# Minibinder variants against Listeria monocytogenes HisA

The target was 1-(5-phosphoribosyl)-5-[(5-phosphoribosylamino)methylideneamino] imidazole-4-carboxamide isomerase, or HisA, an enzyme of histidine biosynthesis from Listeria monocytogenes serotype 4b.

Target sequence: MQIFPAIDLKNGQCVRLFQGDFSKKTVVNEDPIAQAKAFATDGATYLHIVDLDGALEGRPINLEIIQRMKKAAKIPVQVGGGIRSMAQVDYYLESGIDRVIIGSAALTDPDFLRAAVQKYGAKIVAGIDAKNGFVATRGWLDVSQVSYLDLAKRMEKVGVETIIYTDISRDGTLTGPNLEQMANLKEHVKVSLIASGGVSSRADLEALAQLGLYGAIAGKALYNHDISMSDIVEVEQIAY

The site spanned strands, helices and loops of the target. It offered hydrophobic surface at V15, L17, V50, L52 and L56, a loop carrying W140 and L141, and charged side chains including K10, R84, D129 and R138. The starting binder was a 65-residue, three-helix protein that made most of its contacts through helix 3.

Starting sequence: SRLLTREEVIKGAWEAMEKGEAEAFYQLLLDLIEEHKASMSPEELAEYEQRVDNAAEMARAYRSH

This is the structural model for those sequences.
Amino acid sequence: MQIFPAIDLKNGQCVRLFQGDFSKKTVVNEDPIAQAKAFATDGATYLHIVDLDGALEGRPINLEIIQRMKKAAKIPVQVGGGIRSMAQVDYYLESGIDRVIIGSAALTDPDFLRAAVQKYGAKIVAGIDAKNGFVATRGWLDVSQVSYLDLAKRMEKVGVETIIYTDISRDGTLTGPNLEQMANLKEHVKVSLIASGGVSSRADLEALAQLGLYGAIAGKALYNHDISMSDIVEVEQIAY
Amino acid sequence: SRLLTREEVIKGAWEAMEKGEAEAFYQLLLDLIEEHKASMSPEELAEYEQRVDNAAEMARAYRSH
């Protein structure tokens, strides 16, 4: 199973918000190039990068930094955050980024998703966020009547090869990922599945690997030292 | 109260995220849009709704990790 260390970018720096402790600094590393290289040195084989400035501005902001991160780490990277147009997809992929992640636009603009997949194939990753099994847009405030399974099947039909799934009901909890929903996705679609949200321990990563998932994203737990890069490397070597 | 400028939305979204108050800030933006909806052109309304959507997308993208 591929495990993706996550790097979130704000103002050219690595950030992580410490929910419930407002006195802690949000900046975890002022040097994102050094952070990317350190993960790769410690055994990471793929990075998950979010341009938070880009998400908020609605356009790519940190691409030059991301290119330098990839060059220093010498491993593949995937980038998300506010990707809503073919011009933005072209901008990232023509600059040497390995995959781009289309979030809520995959539900709200199906013609865009189709066009991106038609042009770039496996380089397009689609994100599904769901609350209580129903796809959410606008972060979490607009819960649709579309089930996560129905959207995953639609994405597979248009040629999406990789889906990141997040149960947003588990965001910021210590309850682990939604193993039941991930197993259910695995049974109903053939696309590569990446679990996101709720990963809190090595045991969570092992449980996801046992489901036969393509991957998992590790963020908060990695920066909190609840899991290590050694744990990630060892879990990636487990054959199921 | 008045609609927030683009710069005020961006700054407010970051501050709300750092404080764990992103949901409350997003609801404030929706309430302000509803208060002023009748006085906006369709183009103005679409622009403000996009600012709200951008803030929600950023907060969700960050929280997924």

All structures and outcomes here were computed with a structural model, so they are plausible predictions that no measurement has confirmed.

## Step 1: W to Q at position 14 and E to S at position 57

Predicted binding was reduced relative to the starting design, which remained the current lead. Binder W14 in helix 1 had rested against target K10, L52 and L56, while binder E57 in helix 3 had hydrogen-bonded to target S104. The variant could not be placed reliably on the target, and either mutation may have been responsible.

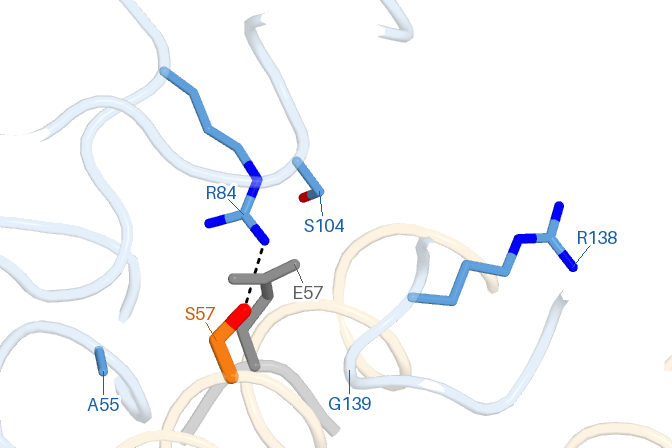
E to S at binder position 57 near target R84, S104 and R138, with the old side chain in gray, the new one in orange and target residues in blue. Throughout, dashed lines are the polar contacts of just the one model drawn; the discussion ignores those that don't recur across predictions.

## Step 2: A to V at position 22

This mutation left predicted binding essentially unchanged and was not kept. In helix 2, the alanine had only grazed target W140, and the larger valine found no consistent partner. Binder R63 gained a contact with target D171, to no evident benefit.

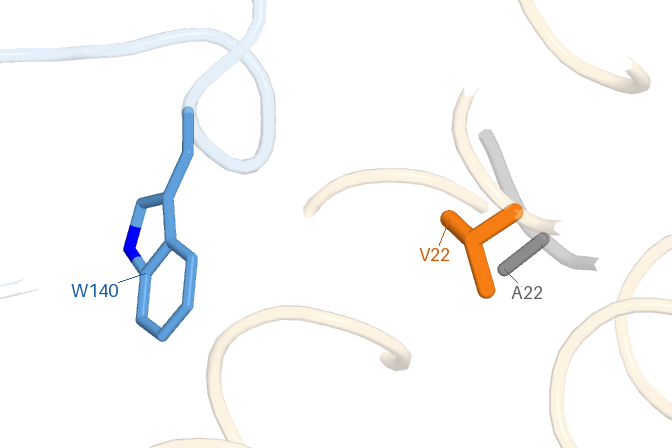
A to V at binder position 22, shown with target W140.

## Step 3: R to L at position 6

The predicted effect was negative, so the arginine stayed. From helix 1 it had formed a salt bridge with target E57, although it also lay near the like charge of target R59. Leucine has no polar group to offer this charged patch, which may have mattered, but the variant's placement was too uncertain to tell.

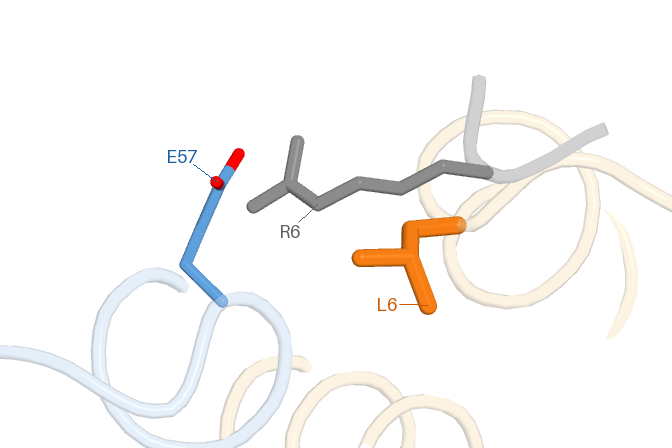
R to L at binder position 6, overlaid on the earlier design's pose beside target E57.

## Step 4: D to P at position 53 and Y to P at position 62

Predicted binding was greatly reduced, and both mutations were dropped. Binder D53 had formed a salt bridge with target R138. Binder Y62 had nestled among target D8, V15, R16, L17 and L52, hydrogen-bonding to the backbone of R16 and L17. No dependable arrangement emerged for the variant. Besides removing those side chains, the prolines probably disrupted helix 3, since proline cannot donate a backbone hydrogen bond.

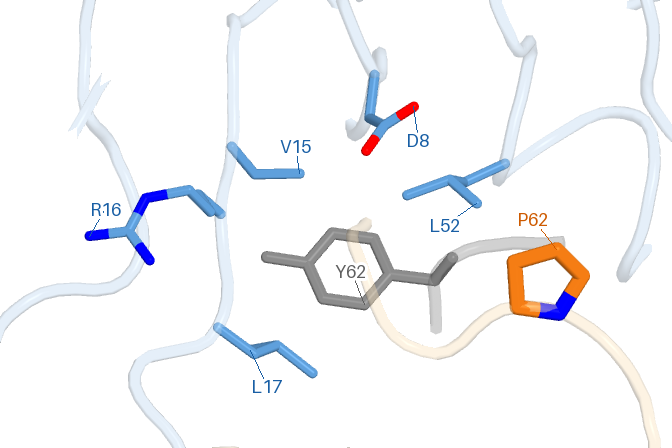
Y to P at binder position 62, overlaid on the earlier design's pose with target D8, V15, R16, L17 and L52.

## Step 5: Q to N at position 50

The predicted effect was neutral, and the current lead stood. Both amides, on helix 3, only brushed target R84, so shortening the side chain apparently had little to disturb.

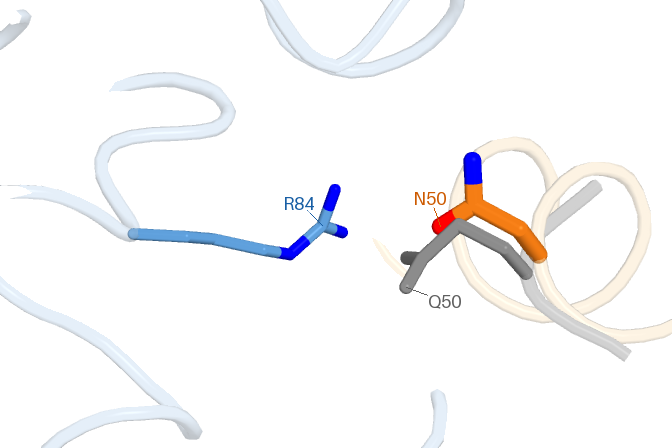
Q to N at binder position 50, shown with target R84.

## Step 6: R to Y at position 6 and A to L at position 61

Together these mutations improved predicted binding, and the variant became the current lead. Binder position 6 gave up its salt bridge with target E57 and its closeness to target R59, and the tyrosine instead leaned on target L56 and hydrogen-bonded to its backbone. In helix 3, binder L61 settled against target V50, which alanine had scarcely reached. Binder R60 also gained contact with target I168. Better hydrophobic filling is a plausible explanation, though this step did not separate the two mutations.

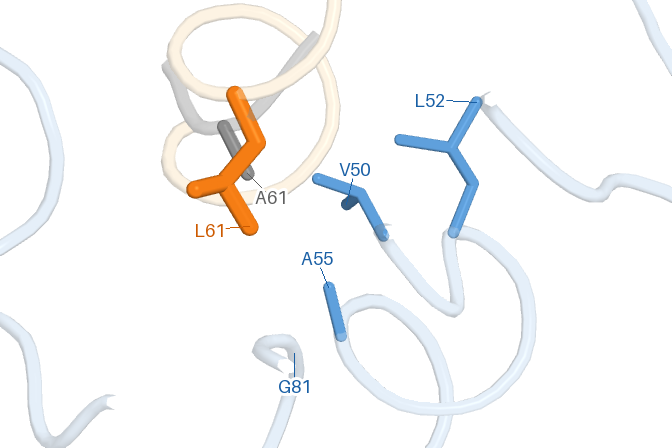
A to L at binder position 61, shown with target V50, L52, A55 and G81.

## Step 7: Y to F at position 62

The predicted effect was positive, and F62 was carried forward with Y6 and L61. The ring kept its contacts with target V15, R16, L17 and L52 and added T26, while the hydrogen bonds to R16 and L17 disappeared. This largely nonpolar pocket may suit a ring without a hydroxyl, which is costly to bury. Elsewhere, binder H65 traded its contact with target V50 and its hydrogen bond to D8 for contact with I217, and binder Y26 left target L141.

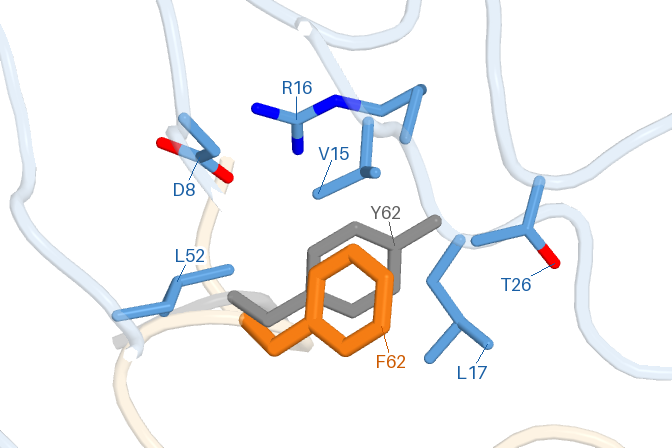
Y to F at binder position 62, among target V15, R16, L17, T26 and L52.

## Step 8: D to Q at position 53 and R to W at position 63

This pair had a strongly negative predicted effect and was discarded. Binder Q53 still lay against target R138 but, being neutral, lost the salt bridge. Binder R63 had contacted the acidic target D171, whereas tryptophan only skimmed D171 and G172. Both helix 3 mutations thus removed a charge beside an opposite one, a likely cost that new contacts, such as binder M17 with target W140, did not offset.

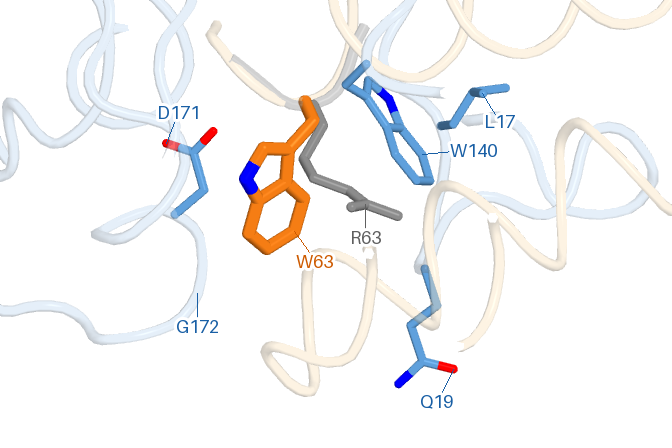
R to W at binder position 63, near target W140, D171 and G172.

## Step 9: W to Q at position 14 and A to Y at position 22

Predicted binding was sharply reduced, leaving the current lead in place. Binder Q14 still touched target K10 but no longer covered L52. Binder A22 sat against target W140 in the current lead, whereas tyrosine made no lasting target contact, and binder Y26 lost W140 too. Both variants carrying Q14 fared worse, which suggests that the tryptophan mattered, although neither tested it alone.

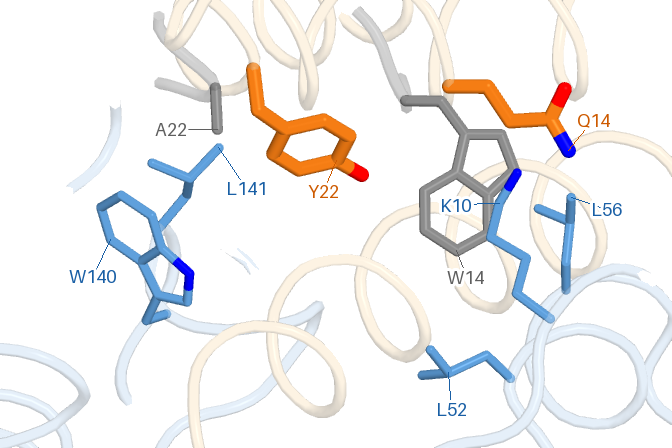
W to Q at binder position 14 and A to Y at position 22, with target K10, L52, L56, W140 and L141.

## Step 10: L to N at position 61

On its own, this mutation greatly reduced predicted binding, and leucine was retained. The contact with target V50 vanished, and the asparagine made only a glancing approach to target D129. Binder Y26 and F62 also lost their respective contacts with target W140 and T26. A short polar amide probably fitted poorly beside the valine, consistent with a need for hydrophobic bulk here.

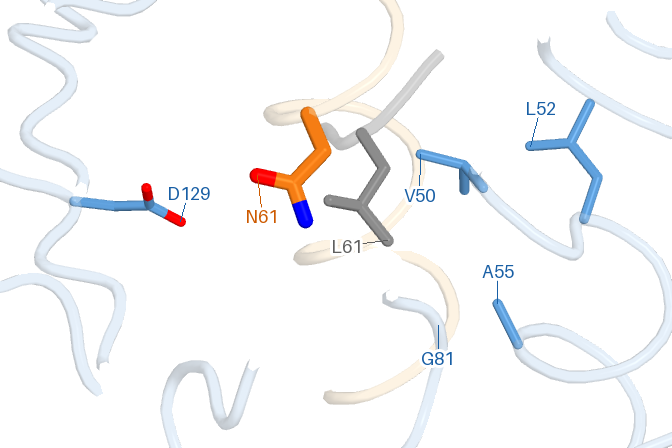
L to N at binder position 61, shown with target V50, L52 and D129.

## Step 11: S to Q at position 64

Predicted binding was about the same, so the mutation was not adopted. The serine, at the end of helix 3, had hardly engaged target D171 and S196. Glutamine hydrogen-bonded to target T166 and S196 and, through its backbone, to target R16, while binder H65 stopped resting against target H48. The new bonds may merely have repaid that loss and the cost of stripping water from polar groups.

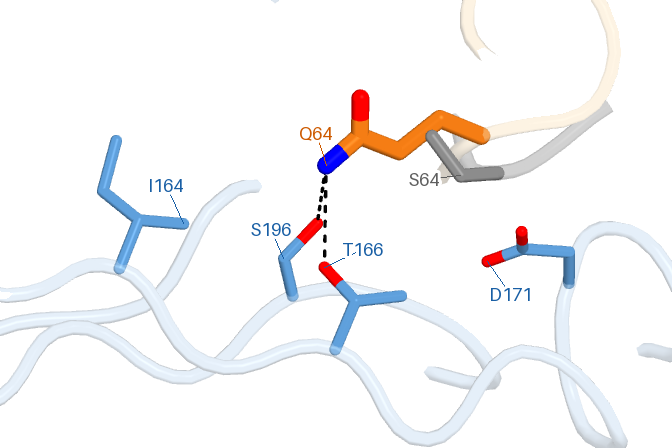
S to Q at binder position 64, near target T166, D171 and S196.

## Step 12: E to Y at position 18 and A to L at position 56

A large negative effect was predicted, and neither mutation was kept. In helix 1, binder position 18 exchanged a hydrogen bond with target T26 for contact with G20. In helix 3, binder L56 kept alanine's contact with target L141 and added R138. Meanwhile, binder W14 moved from target K10 and L52 to L17 and F22, and binder A22 lost target W140. The added bulk may have displaced contacts more useful than those it created.

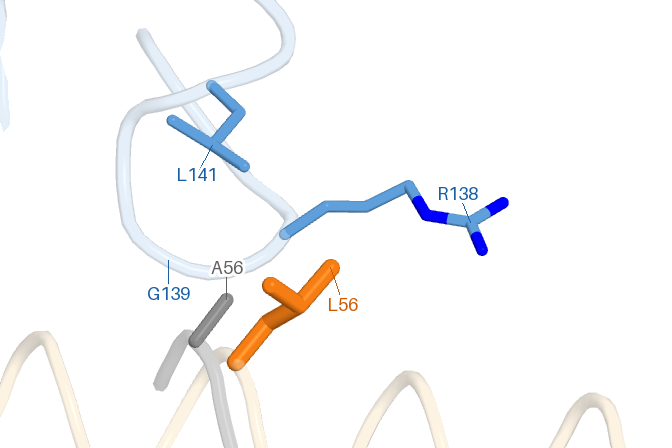
A to L at binder position 56, beside target R138, G139 and L141.

## Step 13: F to M at position 62

Methionine reduced predicted binding, so phenylalanine stayed. The new side chain retained target L17 and L52 and reached F22, but lost V15, R16 and T26. The binder shifted as a whole, with its W14 leaving target K10 and L52. A flexible chain seemed to anchor this pocket less well than a flat, rigid ring.

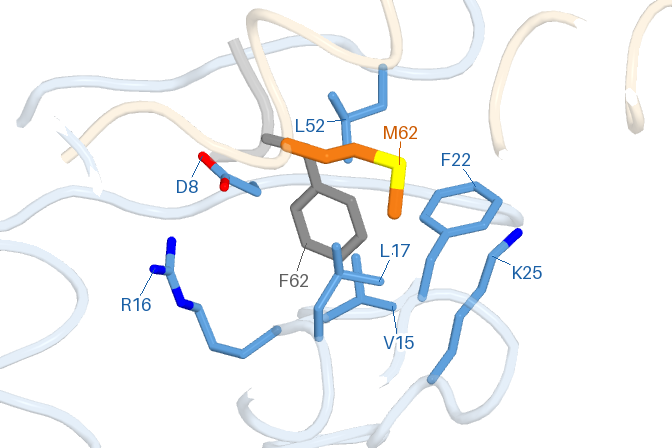
F to M at binder position 62, among target V15, R16, L17, F22 and L52.

## Step 14: E to W at position 23

The predicted effect was negative, and the current lead was retained. From helix 2, the tryptophan kept glutamate's contact with target W140 and extended to L141. However, binder A22 and Y26 both lost W140, and binder E57 lost a salt bridge with target R84. The large ring may have crowded its neighbors away from their partners.

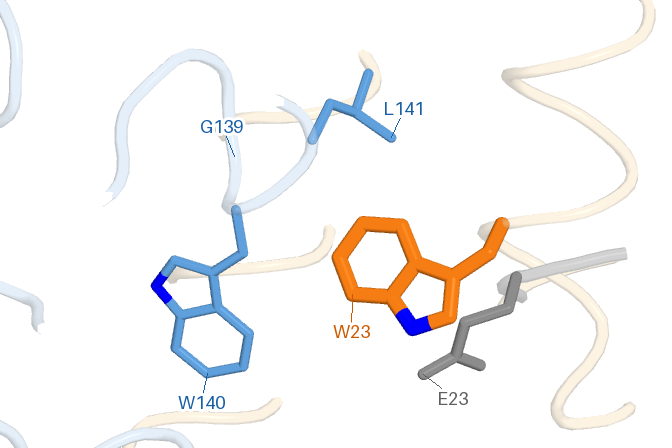
E to W at binder position 23, beside target G139, W140 and L141.

## Step 15: Y to K at position 6 and A to F at position 55

Predicted binding was greatly improved, and both mutations were carried forward. By this stage binder Y6 only grazed target L56 and E57, and lysine likewise just brushed E57. In helix 3, binder A55 had scarcely met target L56, whereas phenylalanine lay against target W140.

Helix 1 also gained contacts, with binder I10, A13 and W14 meeting target E57, L56 and D53, respectively. Binder E18 lost its hydrogen bond to target T26, and binder A56 lost target L141. The new aromatic contact is an appealing explanation for the gain, but neither mutation was tested alone.

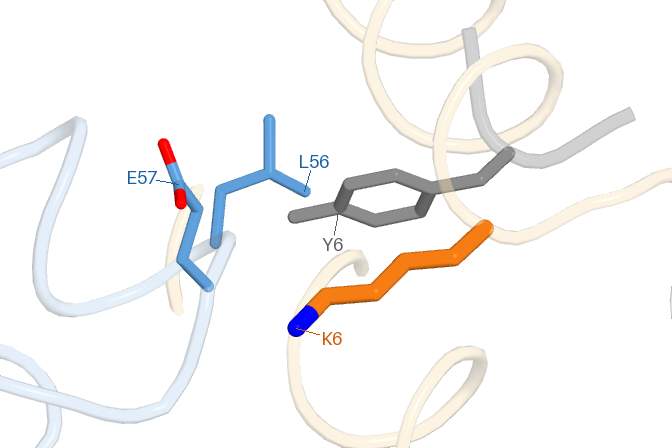
Y to K at binder position 6, shown with target L56 and E57.

## The resulting design

The best design was the variant from step 15, with predicted binding much improved over the start. It differed from the starting binder at K6, F55, L61 and F62, and its interface was modelled with confidence.

Final sequence: SRLLTKEEVIKGAWEAMEKGEAEAFYQLLLDLIEEHKASMSPEELAEYEQRVDNFAEMARLFRSH

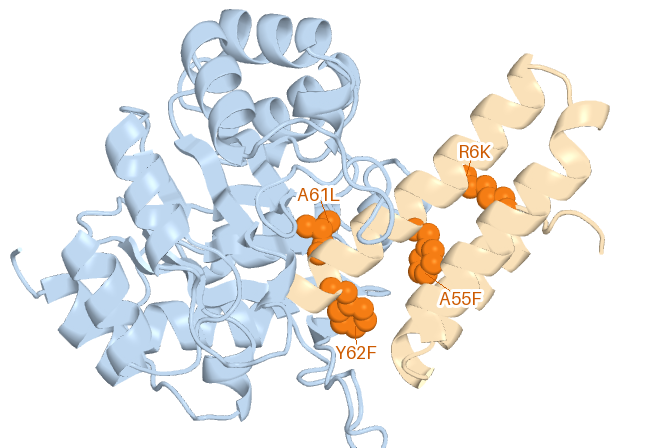
The final complex, with the target in pale blue, the binder in pale orange and side chains that differ from the start as orange spheres.

## What this target wants from a binder

The predictions favored hydrophobic anchors on helix 3, with the clearest evidence at binder positions 61 and 62. Leucine at 61, against target V50, did far better than asparagine. Phenylalanine at 62, among target V15, L17 and L52, outranked both tyrosine and methionine. In the best design, binder W14 and M58 covered target L52 and L56, while the aromatic F55, the small A22 and A59, and E23 of the binder surrounded target W140.

The favored design also matched the site's charges, pairing binder E18, D53, E57 and R60 with target K10, R138, R84 and D129, respectively, although no step isolated these pairs. Binder N54 hydrogen-bonded to target L56 and R84, and binder H65 to target D8 and H48.

The predictions disfavored leucine at binder position 6 and tryptophan at 23. In paired mutations, they also went against prolines in helix 3, loss of W14, removal of the charges at 53 and 63, and added bulk at 18 and 56. Valine at 22, asparagine at 50 and glutamine at 64 made little difference. Overall, they favored adding nonpolar contact where the existing anchors could stay in place.